The binder covers a largely helical face of a ferritin-like domain-containing protein from Bacillales. This surface mixes acidic and basic side chains with nonpolar patches and is bordered by loops.

Target sequence: MDYGQYASTMPADMGMYGQDAMLRAIQESIADEQEDARFYDALAALAPTSLERQIIAKIRDDERKHAIMFRQMYVKSTGYQPPASNQVTENRPRSYLEGVEKAILGELMAFEKYRDLYLRISPMYKNLLFEIMTDEIKHAGYFNWIFTRNKR

Starting nanobody (VHH) sequence: QVQLQESGGGLVQAGGSLRLSCAASGNLDPRARMGWYRQAPGKERELVASIASSGIANYADSVKGRFTISRDNAKNTVYLQMNSLKPEDTAVYYCAASLFRLGSLLAGNQKYYAYWGQGTQVTVSS

Predicted complex (target, then binder):
């Protein structure tokens, strides 16, 4: 049961897809957004033009914003800060275009993941998830444009 | 090409323990979800446990409190510690990995896993 159904009772464990499953998914999303922000920070440093660097830096900043938004959902739902991740993944671009290609695919997969979360999350968070979800498709568009102009 | 190699299966008496390992070779995306599925004779393949690159784990209800999944990202290896084994845990256990990041809400649907190991037999005798 999500927090919208919390009113009179604390739910019993509702299995893997109840409130605990949703909180775990939010916690995962915080870690995912922070990892992507680090990846895009490194990718921006490889950009061959100031315009591409600025676009990628803005996308990185959006990922940092998303991590904050997911953290806010967790705190609002539980009253506590989420546990810190105890494992940091080393994920850096090997080259600029390889990194841009990974970014396109990663953003498209993130859009699908967040759409599934959007469909299942408490109504009080749907506006936040809509912003996050649509930002991911916007980012895929920017990375695809960057890839295309560099493919020659 | 990514290949997954399981080890650690075998025969064990009820109440016993086993530890499965699965090493990924090749160019597995470091953000890939890794996990364990099992298939008993005449049954459908079912999720046992999965783990994100962040270390956040999910479990089937039937194994919660008895099994622990962990991963070593530097070695691209996932482990399943199976304690308090029951005859109902008898199955072929398959390691699986997604192509890219896979969220925990989708982790129970085997179609999202691109890579599969050959399987290792776990037999729990009474």
């Amino acid at each position: 049961m999500d927090y919208g159904q919390y009113a009179s009772t604390m739910p019993a464990d509702m299995g893997m897809y109840g409130q605990d499953a949703m909180l775990r998914a939010i916690q995962e999303s915080i870690a995912d957004e922070q990892e992507d922000a680090r990846f895009y920070d490194a990718l921006a440093a490889l950009a061959p033009t100031s315009l591409e660097r600025q676009i990628i830096a803005k996308i990185r900043d959006d990922e940092r914003k998303h991590a904050i938004m997911f953290r806010q959902m967790y705190v609002k739902s539980t009253g506590y800060q989420p546990p810190a991740s105890n494992q940091v993944t080393e994920n850096r671009p090997r080259s600029y275009l390889e990194g841009v290609e990974k970014a396109i695919l990663g953003e498209l997969m993130a859009f699908e993941k967040y759409r599934d979360l959007y469909l299942r999350i408490s109504p009080m968070y749907k506006n936040l998830l809509f912003e996050i979800m649509t930002d991911e498709i916007k980012h895929a568009g920017y990375f695809n444009w960057i890839f295309t102009r560099n493919k020659r | 090409q990514v290949q997954l190699q399981e080890s650690g299966g075998g025969l064990v008496q009820a109440g016993g323990s086993l530890r499965l390992s699965c090493a990924a070779s090749g160019n597995l995306d470091p953000r890939a979800r890794m996990g364990w599925y099992r298939q008993a004779p005449g049954k459908e393949r079912e999720l046992v446990a999965s783990i994100a690159s962040s270390g956040i784990a999910n479990y089937a209800d039937s194994v919660k409190g008895r099994f622990t999944i962990s991963r070593d990202n530097a070695k691209n290896t996932v482990y399943l510690q199976m304690n308090s084994l029951k005859p109902e845990d008898t199955a072929v256990y398959y390691c699986a990995a997604s192509l890219f990041r896979l969220g925990s809400l989708l982790a129970g649907n085997q179609k999202y896993y691109a890579y599969w190991g050959q399987g290792t037999q776990v037999t729990v005798s009474s």

Residues are numbered sequentially along each chain, not by an antibody scheme, and all replacements are in the binder. The structures and binding outcomes are computed predictions, with no experiment behind them. Each step modifies the current lead, initially the starting design.

## Step 1: Y113W

Y113, in CDR3, has no stable contact with the target. The binder with Y113W is predicted to outbind the starting design and becomes the current lead. The tryptophan also stays off the target, while binder R31 loses its salt bridge to target D36 and binder I56 its packing against target R24. These contacts do not explain the gain.

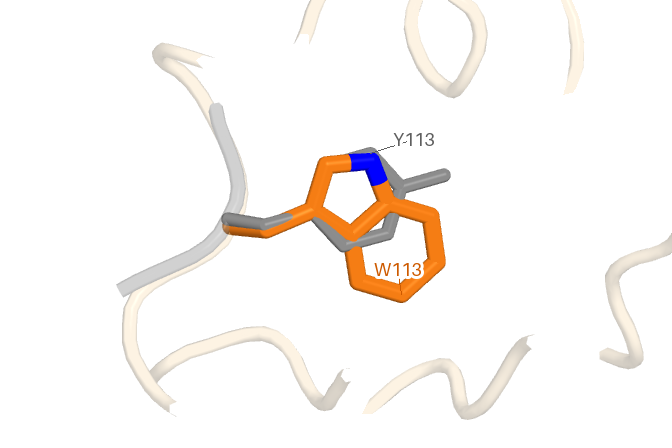
Y113W, with no target residue near enough to draw; close-ups show the old side chain in gray, the new one in orange and target residues in blue. The close-ups each come from a single predicted structure, whose polar contacts are dashed; only those that persist from model to model count as bonds in the text.

## Step 2: Q110E

Q110 is another CDR3 residue without a lasting target contact. Swap in Q110E and the binder is expected to bind just like the current lead, which is retained. The glutamate finds no partner either, probably leaving its charge with little influence.

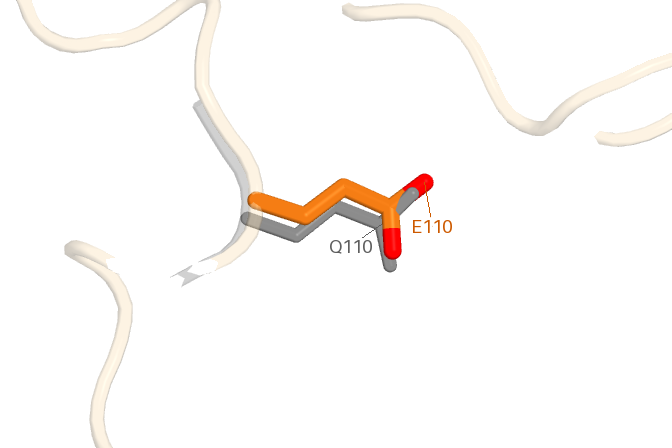
Q110E, with no target residue close enough to be shown.

## Step 3: G108L

G108, in CDR3, does not engage the target. With G108L, the predicted affinity stays where it was, and the replacement is not kept. The leucine forms no persistent contact, so its nonpolar surface apparently goes unused.

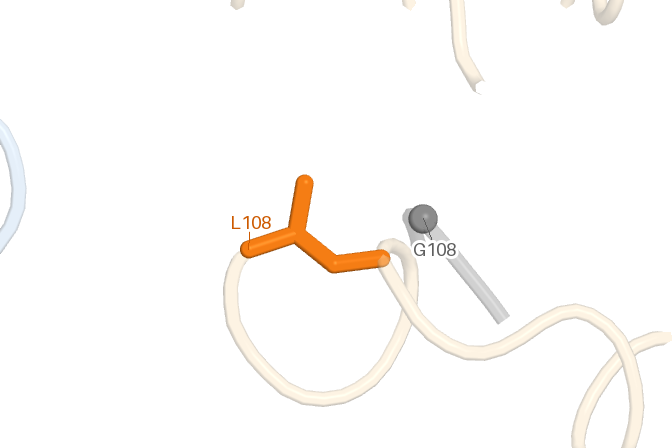
G108L, with no target residue in drawing range.

## Step 4: N27E/R33H/G103Y/S104R

In CDR1, N27 grazes target R94 and R33 forms a salt bridge with target E28. In CDR3, G103 lightly touches target E28 and K113, while S104 hydrogen-bonds to E28 through backbone and side chain. The variant's predicted affinity sinks far below that of the current lead, and it is discarded.

No reliable bound arrangement emerges. Disrupting the bonds to E28 while crowding large side chains into two small positions is a plausible cause, but the replacements cannot be judged separately.

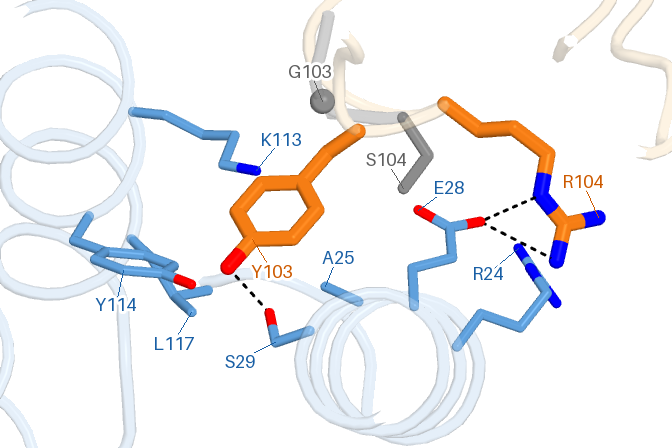
G103Y and S104R, with target residues including A25, E28, S29 and K113.

## Step 5: L102V/G108L

In CDR3, L102 brushes target E28 and G108 has no partner. With L102V/G108L applied, modelled binding is enhanced, and the variant becomes the current lead.

V102 sits at the edge of target M109, L108 rests against target Y17, and binder L106 gains packing against target E112. Since G108L alone was neutral, the benefit probably involves the valine, alone or with the leucine. A shorter, branched side chain may let the loop settle differently.

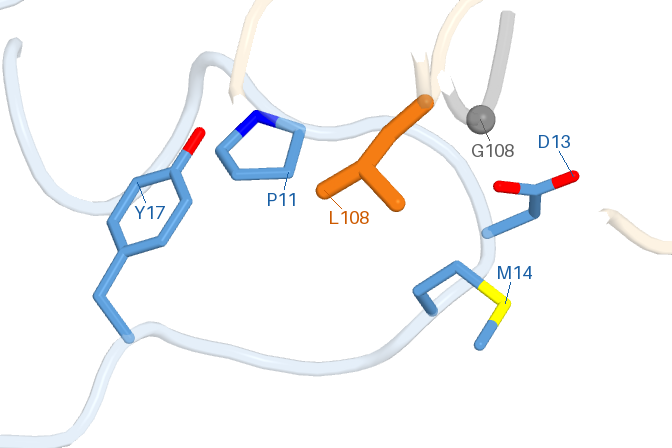
G108L, with target P11, D13, M14 and Y17.

## Step 6: D29S/R31F/S53D/N58Q

In CDR1, D29 forms a salt bridge with target K102, and R31 lies against target E35 and N91, near the like charge of K102. In CDR2, S53 hydrogen-bonds to target E35 and, through a backbone bond, T89, while N58 skims target R24 and E28. The binder with these replacements is predicted to underperform the current lead by a wide margin and is dropped.

The nanobody repositions. S29 and F31 lose hold of the target, D53 only grazes target Q87 and N91, and Q58 grazes target R24. Binder A52, N73 and R101 lose contacts with target E28, Q87 and E35, respectively. Removing polar partners and placing an aspartate near E35 could both contribute.

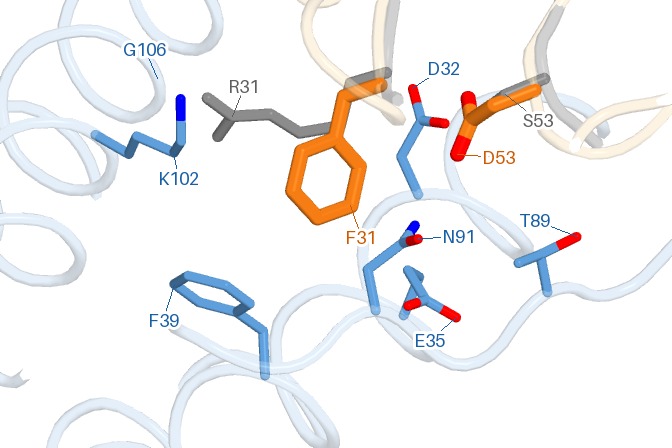
S53D and R31F, with target residues including D32, E35, T89, N91 and K102.

## Step 7: L99S

L99, in CDR3, makes no sustained target contact. Swap in L99S and the nanobody ends up a stronger predicted binder, taking over as the current lead. The serine is also out of contact, so the interface offers no direct explanation; an effect on loop conformation is possible.

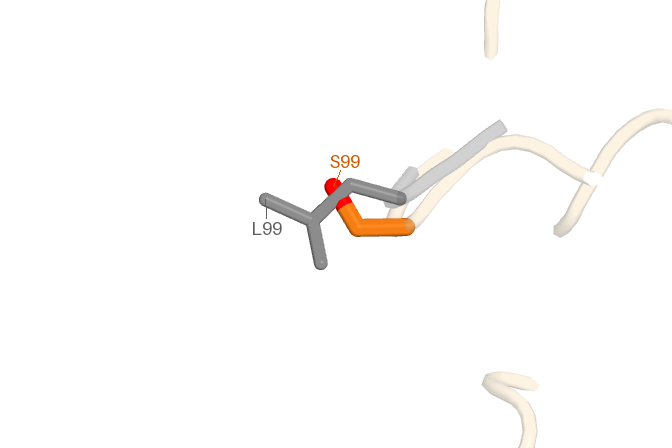
L99S, with no target residue near enough to appear.

## Step 8: L105Y/N109W

In CDR3, L105 nestles against target A21 and A25, while N109 has no regular partner. With L105Y/N109W, the computed affinity falls sharply, and the pair is rejected. The complex has no dependable predicted geometry. A tyrosine may be too large and polar for the alanine patch, although the tryptophan could also be responsible.

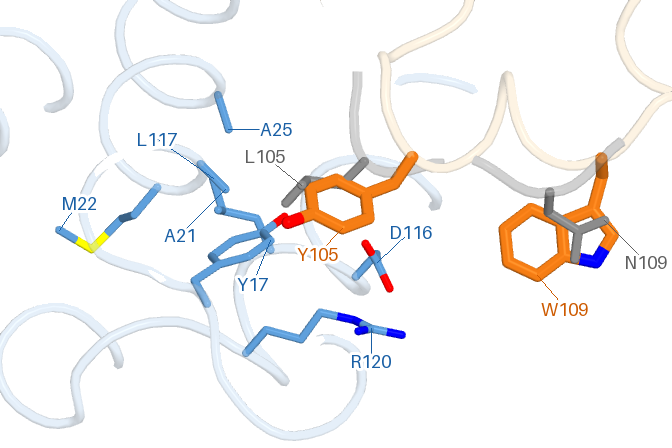
L105Y and N109W, with target residues including Y17, A21, M22, A25 and L117.

## Step 9: S54T

S54, in CDR2, makes glancing contact with target A31, S85, N86 and Q87. The S54T variant's predicted affinity sinks below that of the current lead, so serine stays. T54 presses against A31 and forms backbone hydrogen bonds with S85 and Q87, and binder S104 gains a hydrogen bond to target E28. The added contacts do not account for the decline, though the branched side chain might strain the loop.

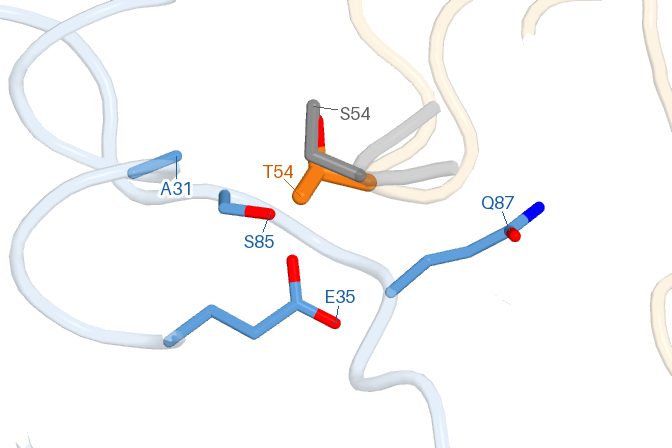
S54T, with target A31, E35, S85 and Q87.

## Step 10: R31K/R101L/V102M/L106N

R31, in CDR1, lies against target N91. In CDR3, R101 forms salt bridges with target D32, E35 and D36, V102 brushes target E28 and M109, and L106 covers target E112, K113 and D116. With these replacements applied, predicted binding is greatly reduced, and none is kept.

No credible binding orientation is found. A leucine facing the acidic cluster and the loss of nonpolar packing at position 106 are both plausible liabilities, but neither is isolated.

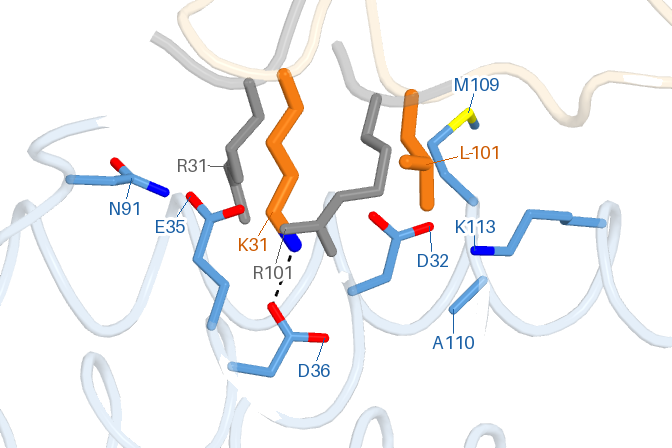
R101L and R31K, with target residues including D32, E35, D36 and N91.

## Step 11: N58S/R101N/L108R/Q110E

N58, in CDR2, skims target R24 and E28. In CDR3, R101 is paired with target D32, E35 and D36, while neither L108 nor Q110 holds a contact in the current lead. The binder with this set is predicted to outbind the current lead and replaces it.

N101 hydrogen-bonds to D32 and R108 lies against target Y17, while S58 and E110 stay clear of the target. Binder R31 gains a salt bridge to D32, binder V102 packs against target M109, and binder S104 gains a hydrogen bond to E28. R31 may partly compensate for the arginine removed, but no single replacement can be credited.

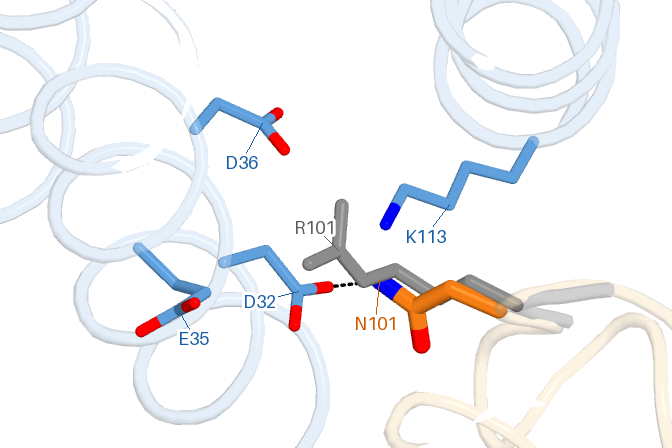
R101N, with target D32, E35, D36 and K113.

## Step 12: A57Y

A57, in CDR2, just reaches target R24. Swap in A57Y and the nanobody ends up a weaker predicted binder, so alanine is retained. The tyrosine packs against R24, but binder S54 loses its backbone hydrogen bond with target Q87 and binder F100 its contact with target M109. The ring seems to gain a peripheral contact at the expense of the fit elsewhere.

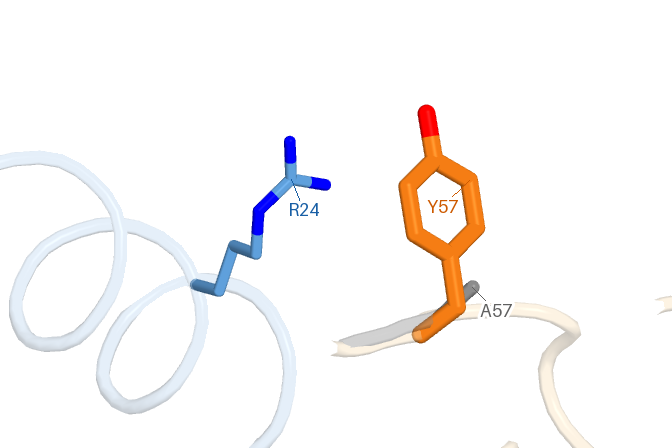
A57Y, with target R24.

## Step 13: D29A/S104A

D29, in CDR1, is salt-bridged to target K102, and S104, in CDR3, hydrogen-bonds to target E28 through backbone and side chain. With D29A/S104A, the modelled affinity falls steeply, and the current lead stands.

A29 has no partner, while A104 keeps the backbone bond and touches target R24. Binder R31, A52 and L105 gain packing against target D32, E28 and R120, respectively, but binder P30, R31 and F100 lose it against target N91, E35 and L105. The missing salt bridge, the missing hydroxyl bond or both probably underlie the loss.

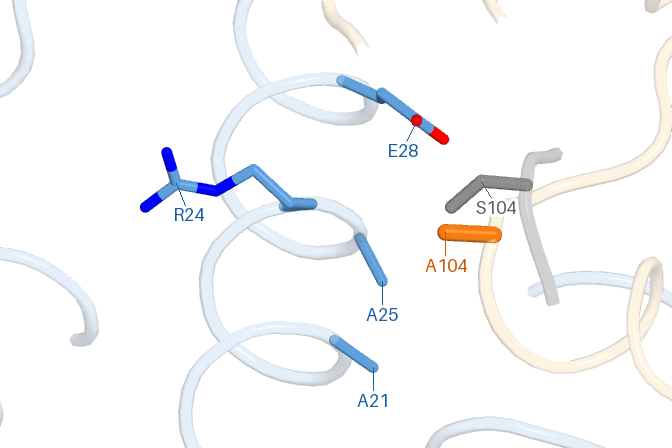
S104A, with target A21, R24, A25 and E28.

## Step 14: N101R

N101, in CDR3, hydrogen-bonds to target D32. The N101R variant's predicted affinity stays about level with that of the current lead, which keeps asparagine.

The arginine restores salt bridges to target D32, E35 and D36. However, binder R31 gives up D32, settling against target N91 near the like-charged target K102, and binder V102 loses its packing against target M109. These changes may cancel out, and they suggest that R101N did not drive the gain in step 11.

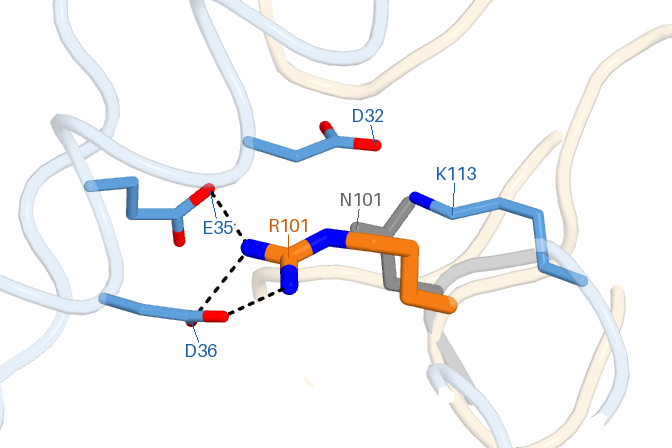
N101R, with target D32, E35, D36 and K113.

## Step 15: A57G/G103E

A57, in CDR2, grazes target R24, and G103, in CDR3, lightly touches target E28 and K113. With A57G/G103E applied, computed binding is strongly reduced, and the pair is not adopted.

G57 is out of contact. E103 wedges against target A25, E28 and K113, with a hydrogen bond to target S29 and a salt bridge to K113, but lies near the like charge of target D32. Binder N101 and L105 gain contacts, whereas binder I56, K64 and V102 lose theirs with target E28, D20 and M109. Crowding and charge repulsion may outweigh the new bonds, though a more flexible CDR2 could contribute.

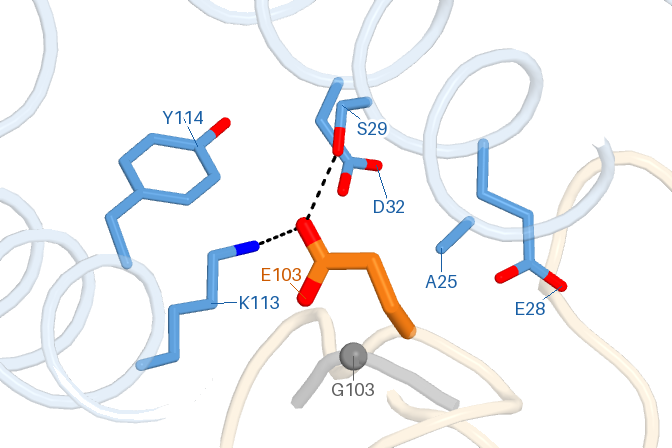
G103E, with target residues including E28, S29, D32 and K113.

## What the predictions favor

The best design is the lead from step 11, which carries N58S/L99S/R101N/L102V/G108R/Q110E/Y113W. It has a confidently modelled interface and is predicted to bind far better than the starting design.

Final sequence: QVQLQESGGGLVQAGGSLRLSCAASGNLDPRARMGWYRQAPGKERELVASIASSGIASYADSVKGRFTISRDNAKNTVYLQMNSLKPEDTAVYYCAASSFNVGSLLARNEKYWAYWGQGTQVTVSS

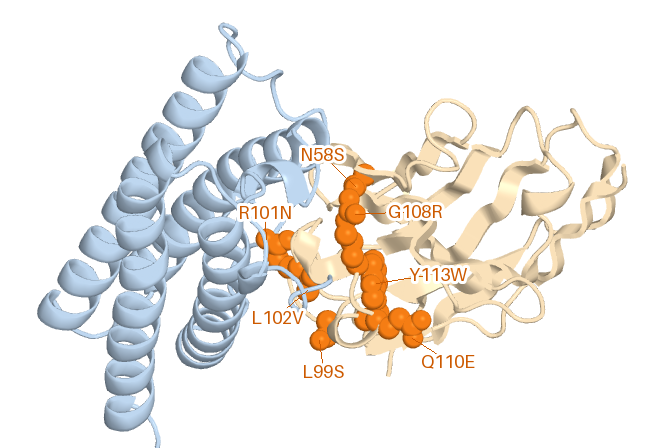
The final complex, with the target in pale blue, the binder in pale orange and side chains that differ from the start as orange spheres.

The predictions favor positive or hydrogen-bonding partners for the target's acidic helix. Binder R33 and S104 hold target E28, binder R31 pairs with target D32 and D36, and position 101 accepts asparagine or arginine beside D32. At the margins, binder D29 and K64 complement target K102 and D20, while binder S54, R71 and N73 hydrogen-bond to target Q87.

Nonpolar side chains supply much of the packing. Binder F100 and V102 meet target M109, binder L105 meets target Y17 and A25, binder L106 covers target E112, K113 and D116, and binder I56 rests on target Q27 and E28. Binder R108 and Y112 extend the interface to target Y17 and E112, respectively. Away from the target, S99 and W113 are favored for reasons the contacts do not reveal.

Threonine at binder position 54 and tyrosine at 57 are disfavored despite their new contacts. With less certainty, because these changes came in combination, the predictions also argue against enlarging G103 or L105, removing the polar groups of D29, S104 or position 101, and placing carboxylates beside the target's acidic cluster.